Nanobody designs against Psychroflexus phosphoribosylpyrophosphate synthetase

The target is phosphoribosylpyrophosphate synthetase from Psychroflexus, possibly just one domain of it, and the binder is a nanobody (VHH). Every structure and outcome here is a prediction, with no measured affinity behind it.

Target sequence: MDTQTLSQKIEELKQKGYLVNYSVKDNRIVNQDEKIELKIDDLIIDDFFRFEGMSNPSDTSILYAINTENGKKGTLVEGYGVNSSISKALAEKIK

Starting nanobody: EVQLVESGGGVVQPGGSLRLSCVASRISSDGPSMAWYRQTPGNQRDWLATILSSGYTNYADSVKGRFTVSRDNAKNTVYLQMNSLRPEDTALYYCRDNLDDYWGQGTLVTVSS

In silico complex, binder last:
């Protein structure tokens, strides 16, 4: 059996049209050049994937496949230990 | 290639209920992430509900507590149970395979006295 790496899954999602690289910066969800900002209430999570660290299982990353009502699909990676208001709000959308 | 077929639409009075079905043909799947959208004339499609590949569900605020998404993987079917329907729920309802970006043709729901 093979489990995809985080990078492999990101590339797969890019091939499926999830092209924007979103990140959390200064408690905001923004794209790479910060010209697109998402409000947590306006985003739609199309799916998510968990990846555990090879050396330390507590080093977990969550990859979100993000959609919006305006159709700018992308990815967002959250690492272990991220405990911002944004991370908590994202967790609420997948429970 | 996947084809998605919605059914279960119709005319119902306000306060009534309908259950929509979305059947995926020809692809054996263990529950891909699926969503329901609706569209009124002259407007963009509005997201309503998603059932993730994990089985978790999420809803737009406008339908929370009234609509429930569920699935039966043995039948390759996703359902939308719509309760307490209102005239503003009148729309063409679509299902979507989220990651592969396939859409059905839609099923019409009319909520009218």
């Amino acid at each position: 059996m093979d489990t995809q790496t985080l990078s492999q899954k990101i590339e797969e999602l890019k091939q499926k049209g999830y092209l924007v690289n979103y990140s959390v910066k200064d408690n905001r969800i923004v794209n790479q050049d910060e010209k697109i900002e998402l409000k947590i209430d306006d985003l739609i999570i199309d799916d998510f994937f968990r990846f555990e660290g090879m050396s330390n299982p507590s080093d977990t990353s969550i990859l979100y496949a993000i959609n919006t009502e305006n159709g700018k699909k992308g990815t967002l990676v959250e690492g272990y230990g991220v405990n911002s208001s944004i991370s908590k709000a994202l967790a609420e959308k997948i429970k | 290639e996947v084809q998605l077929v919605e059914s279960g639409g119709g005319v119902v009075q306000p306060g009534g209920s309908l259950r929509l079905s979305c059947v995926a043909s020809r692809i054996s799947s263990d529950g891909p992430s699926m969503a329901w959208y609706r569209q009124t004339p002259g407007n963009q499609r509005d997201w309503l509900a998603t059932i993730l590949s994990s089985g978790y569900t999420n809803y737009a605020d406008s339908v929370k507590g009234r609509f429930t998404v569920s699935r039966d993987n043995a039948k390759n079917t996703v359902y939308l149970q719509m309760n307490s329907l209102r005239p503003e729920d009148t729309a063409l309802y679509y299902c979507r395979d989220n990651l592969d970006d396939y859409w059905g043709q839609g099923t019409l729901v009319t909520v009218s006295s």

The site centers on a target strand, I44 to R50, where the acidic pair D46 and D47 lies between hydrophobic I45 and F48. Around it are helix residues L13, K16, K93 and I94, strand residues A65 and N67, and loop residues Y18, E69, K73 and K95. Numbering is sequential along each chain and follows no antibody scheme. Mutations are always in the binder, and each design is compared with the parent sequence, the best one so far.

Design 1. S33G+N98G+L99R is expected to reduce affinity sharply. In the parent, CDR1 residue S33 hydrogen-bonds to the backbone of target D46, while in CDR3, N98 rests against D46 and L99 against target L13, Y18 and D47. The variant has no reliable docking. Removing two side chains and putting a charge on a largely nonpolar patch could each contribute.

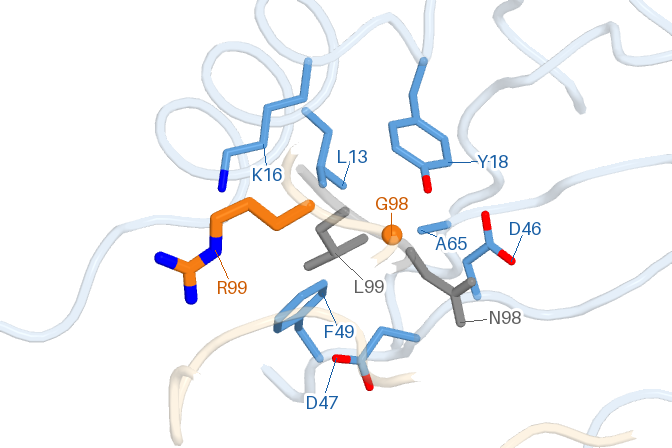
L99R and N98G on the parent's pose near target L13, Y18 and D46, with old side chains gray, new ones orange and target residues blue. Here and below, any dashes link polar atoms that lie close in one sampled model; the text follows the consensus of the predictions, so the two can differ.

Design 2. With S53N+D101N, the modelled interaction gets much weaker. CDR2 residue S53 normally hydrogen-bonds to target D47, and D101 in CDR3 forms a salt bridge with target K73. Asparagine lengthens the first side chain and neutralizes the second, but the uncertain pose leaves their shares unknown.

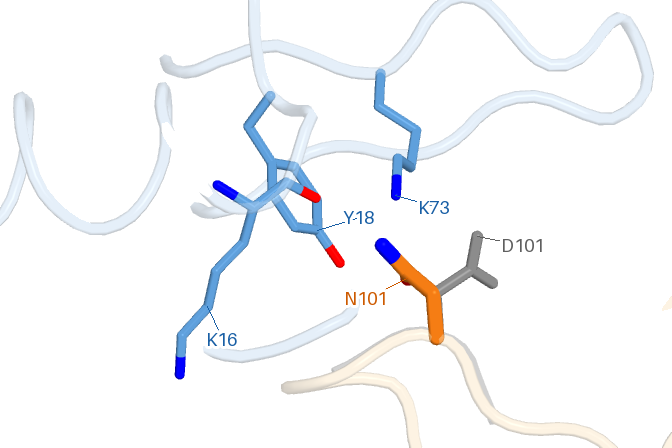
D101N overlaid on the parent's pose, with target K16, Y18 and K73.

Design 3. S53R+N58D is predicted to be strongly deleterious. These CDR2 positions hydrogen-bond to target D47 and the backbone of target K93 in the parent. Both new charges look complementary, yet no convincing complex forms. Arginine may be too long for the space serine fills.

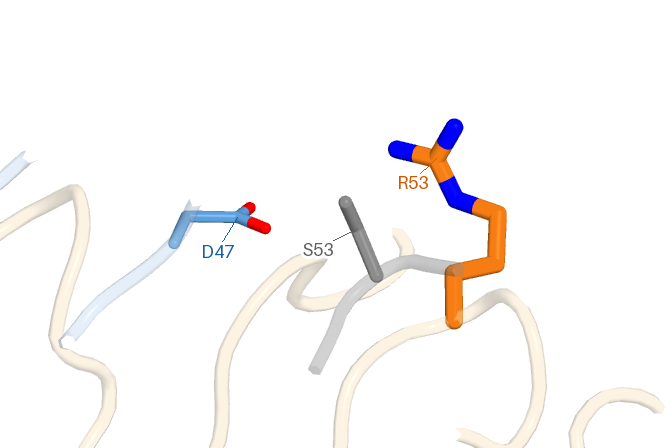
S53R beside target D47, shown on the parent's pose.

Design 4. L52P+Y56N is expected to enhance affinity. In CDR2, P52 keeps leucine's contact with target F48 but loses I94. N56 trades tyrosine's packing on F48 and I94 for a hydrogen bond to the backbone of target K95, which it still lies against. Binder S53 and N98 gain hydrogen bonds to D47 and D46, while S54's packing and D101's salt bridge lapse. The added polar contacts may outweigh the losses. This becomes the parent sequence.

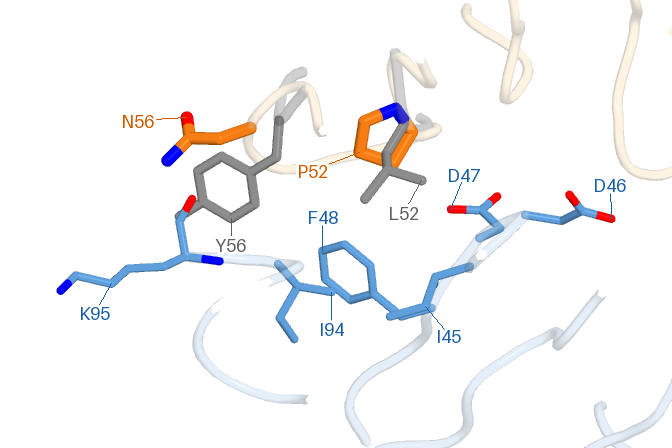
L52P and Y56N with target F48, I94 and K95.

Design 5. The modelled interaction gets stronger with G31D+P52L+S54E. Restored L52 again reaches both F48 and I94 of the target, and E54 sits against F48, which serine only grazed. D31 in CDR1, like the glycine before it, makes no lasting contact. Binder N56 moves its hydrogen bond to the backbone of I94, and N98 loses its bond to D46. Fuller coverage of the hydrophobic patch is a plausible cause. All three mutations are carried forward.

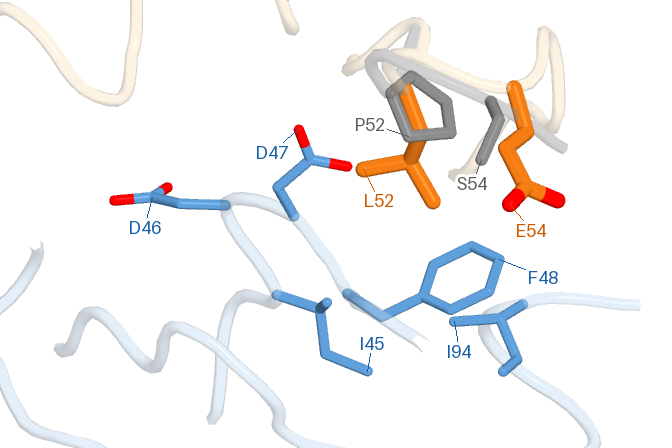
P52L and S54E near target D47, F48 and I94.

Design 6. L52I+R96S+L99V is expected to hurt badly. It reshapes the leucine on target F48 and I94, shortens the one on L13 and Y18, and removes the CDR3 arginine that pairs with target D46. With three contact points altered and no dependable pose, no single cause stands out.

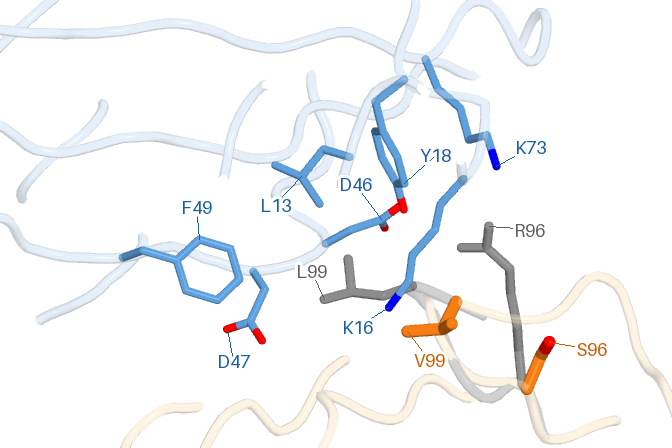
L99V and R96S placed on the parent's pose, near target L13, Y18, D46 and K73.

Design 7. Affinity is expected to fall with E54S+N56Y, which restores two starting residues. S54 still touches target F48. Y56 spreads over F48, I94 and K95 but lacks asparagine's hydrogen bond to the I94 backbone. That bond may be worth more than aromatic bulk, though the loss of glutamate could also matter.

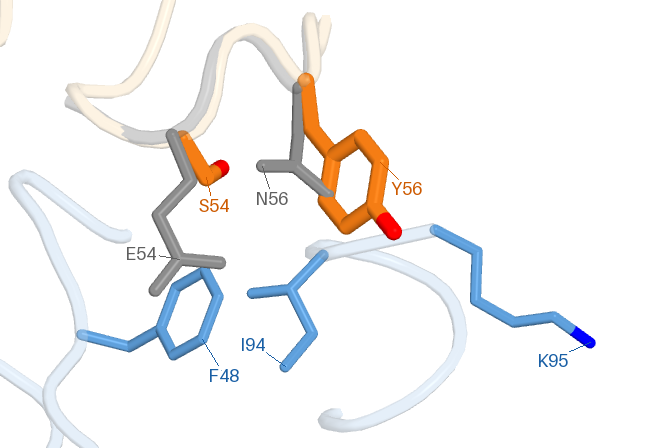
N56Y and E54S with target F48, I94 and K95.

Design 8. N58W+D100N makes the modelled interaction far weaker. N58 only leans on target K93, whereas W58 also reaches I45 and F48 and hydrogen-bonds to the I45 backbone. However, binder L52 shifts from I94 to D47, S53 loses a hydrogen bond to D47, and E54 leaves F48. In CDR3, N100 gives up the salt bridge with target K16. Tryptophan may gain its contacts by displacing its neighbors, and the lost charge may add to the cost.

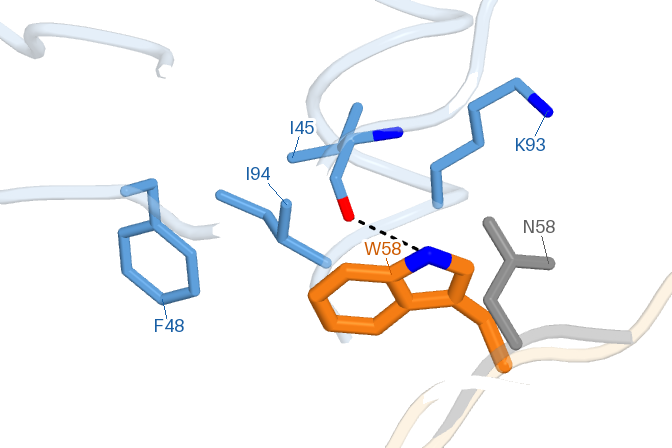
N58W among target I45, F48, K93 and I94.

Design 9. A large drop in affinity is predicted for S53H+L99Q, and the binder finds no settled position. Parent S53 bonds to target D47 through both backbone and side chain, an arrangement a ring may not fit. Glutamine at 99 brings a polar amide to target L13 and Y18.

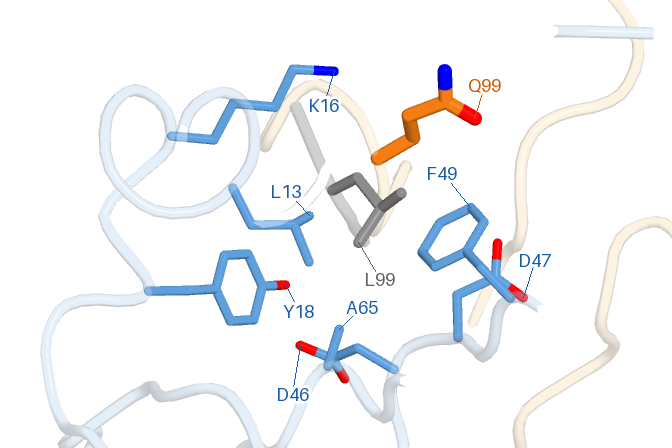
L99Q superimposed on the parent's pose, near target L13, Y18 and D47.

Design 10. N56D+L99I is predicted to be highly deleterious. I99 keeps leucine's contacts with target L13, Y18 and D47. D56 loses the hydrogen bond to target I94 and only brushes that residue and F48. This points toward position 56, since aspartate, unlike asparagine, cannot donate a side-chain hydrogen bond to a backbone carbonyl.

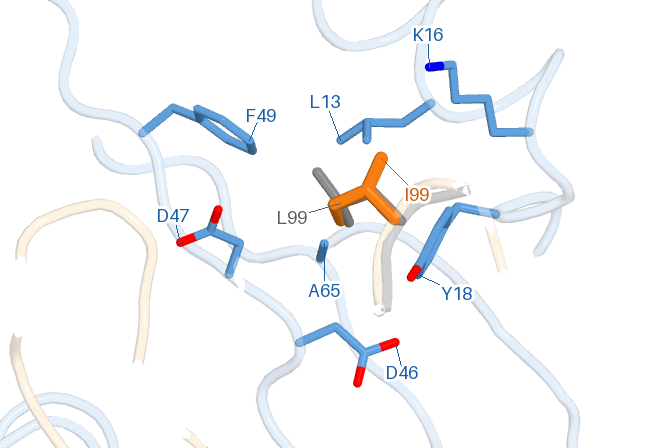
L99I with target L13, Y18 and D47.

Design 11. S53N+N56Y+R96N is expected to hurt considerably. It replaces the side chains that bond to target D47, I94 and D46, respectively, and leaves the docking uncertain. Disturbing three polar contacts together may be more than the interface can absorb.

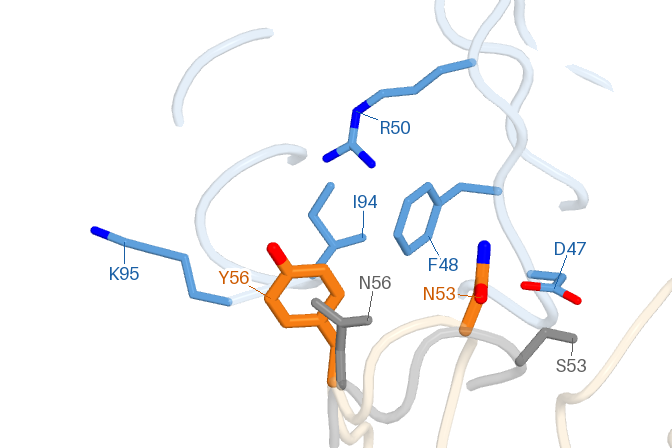
N56Y and S53N on the parent's pose, with target D47, F48, R50 and I94.

Design 12. For S28T+N56D+N98T, the modelled interaction weakens greatly and no trustworthy pose emerges. S28 in CDR1 has no regular target contact, while N98 lies on target D46 and bonds through its backbone to Y18. N56D, shared with design 10, is a suspect because it removes the amide that bonds to target I94.

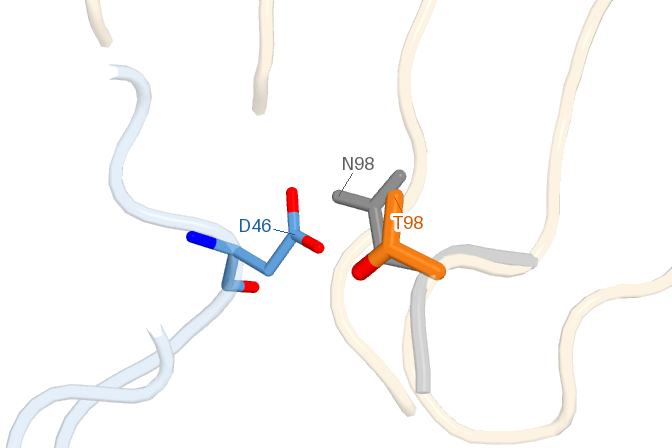
N98T next to target D46, overlaid on the parent's pose.

Design 13. N58W+R96Q+L99Q is expected to cut affinity steeply. It adds bulk by target K93, removes the positive charge facing D46, and makes the side chain on L13 and Y18 polar. The complex is too uncertain to separate these effects.

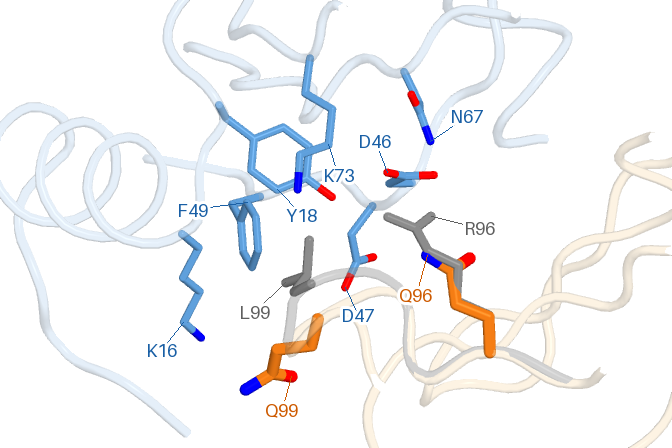
L99Q and R96Q set on the parent's pose, near target Y18, D46 and K73.

Design 14. The prediction for T50W+D101E is strongly deleterious. In this parent, T50 in CDR2 just skims target I45, and D101 is only marginally in touch with K73. Such slight contacts do not explain why a clear pose is lost, although tryptophan may lack room.

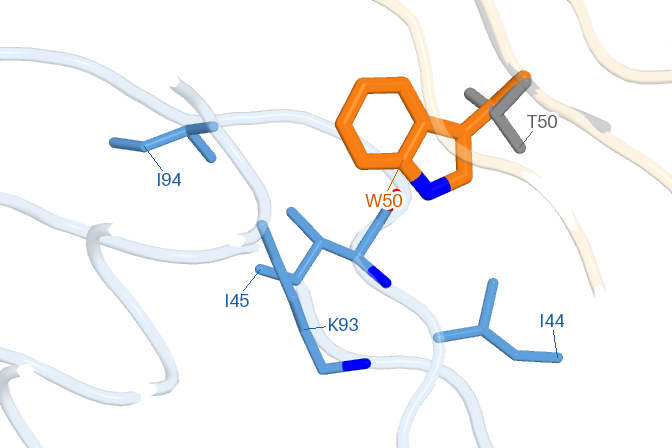
T50W on the parent's pose, with target I44, I45, K93 and I94.

Design 15. S33H+N56E+D100F leaves the modelled interaction much weaker, without a credible docking. A ring replaces the small serine against target D46 and D47, an acid replaces the amide bonded to I94, and phenylalanine cannot form aspartate's salt bridge with K16. Any of these could be costly.

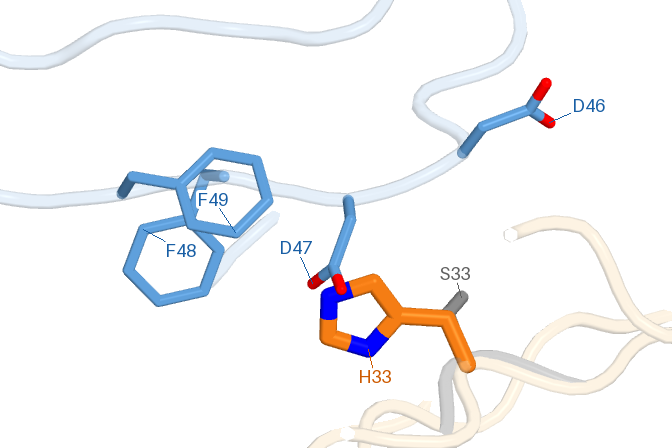
S33H laid onto the parent's pose beside target D46, D47 and F48.

Design 16. L52F+N98T+L99I is predicted to be beneficial. F52 keeps leucine's contacts with target F48 and I94 and extends across I45, D46 and D47. T98 retains the backbone bond to Y18 and adds a hydrogen bond to the D46 backbone, while I99 covers the same residues as leucine. Binder E54 gains a salt bridge with target R50, and N56 packs less on I94. A closer fit along the strand probably helps, though no mutation is tested alone. This is the new parent sequence.

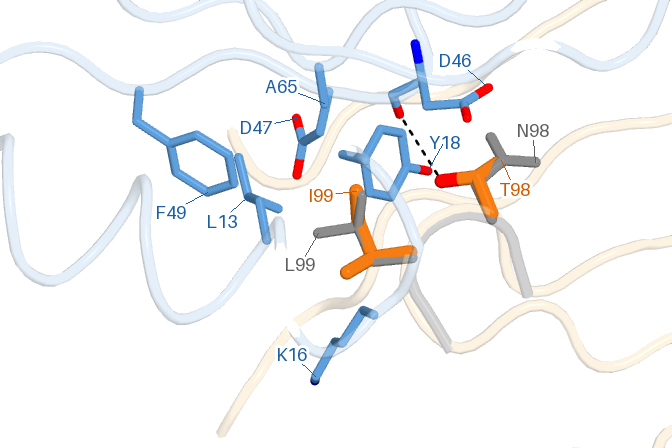
L99I and N98T with target L13, Y18, D46 and D47.

Design 17. S33H+T57D is expected to reduce affinity severely. T57 in CDR2 sits at the fringe of target K93 and K95, where an acid might seem suitable, but the variant has no reliable pose. As in design 15, histidine may be too large for serine's place against target D46 and D47.

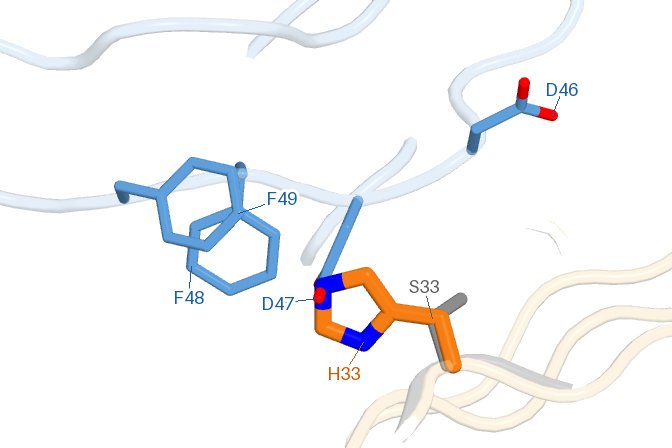
S33H shown on the parent's pose, near target D46, D47, F48 and F49.

Design 18. S33A+R96K is predicted to be neutral. A33 stays against target D47 without serine's hydrogen bond to D46. K96 loses the salt bridge with D46 and only grazes N67, but also escapes arginine's closeness to the like-charged target K73. These effects may offset each other, and neither lost bond appears essential. The parent sequence is kept.

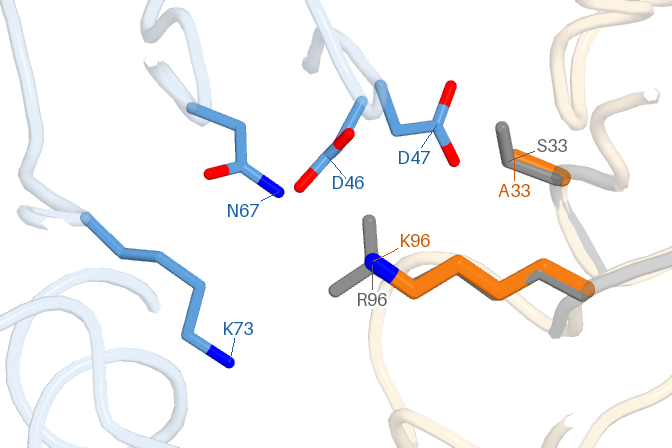
S33A and R96K with target D46, D47, N67 and K73.

Design 16 is the best overall, with a confidently modelled interface and far stronger predicted binding than the start. It carries G31D+L52F+S54E+Y56N+N98T+L99I.

Final nanobody: EVQLVESGGGVVQPGGSLRLSCVASRISSDDPSMAWYRQTPGNQRDWLATIFSEGNTNYADSVKGRFTVSRDNAKNTVYLQMNSLRPEDTALYYCRDTIDDYWGQGTLVTVSS

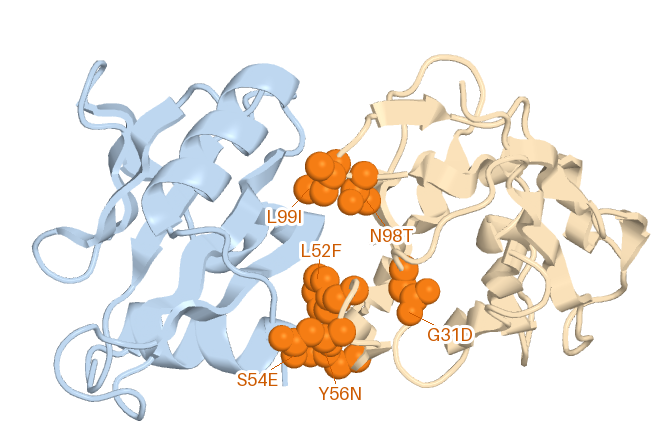
The final complex, with the target pale blue, the binder pale orange and side chains that differ from the start as orange spheres.

The predictions favor a binder that covers the target strand and the hydrophobic residues on either side. That means phenylalanine at binder position 52 over I45, F48 and I94, and leucine or isoleucine at 99 against L13 and Y18. Compact side chains suit the surroundings of target D46 and D47: serine or alanine at 33, serine at 53 and threonine at 98. Asparagine at 56 bonds to the I94 backbone, and framework W47 rests on target I44. In the final model, binder E54, R96, D100 and D101 pair with target R50, D46, K16 and K73, respectively, with lysine tolerated at 96.

The predictions argue against larger residues at 33 or 53, tryptophan at 50 or 58, acids at 56, uncharged residues at 96 or 100, and polar ones at 99. All of these were tried alongside other mutations, so each preference is an inference.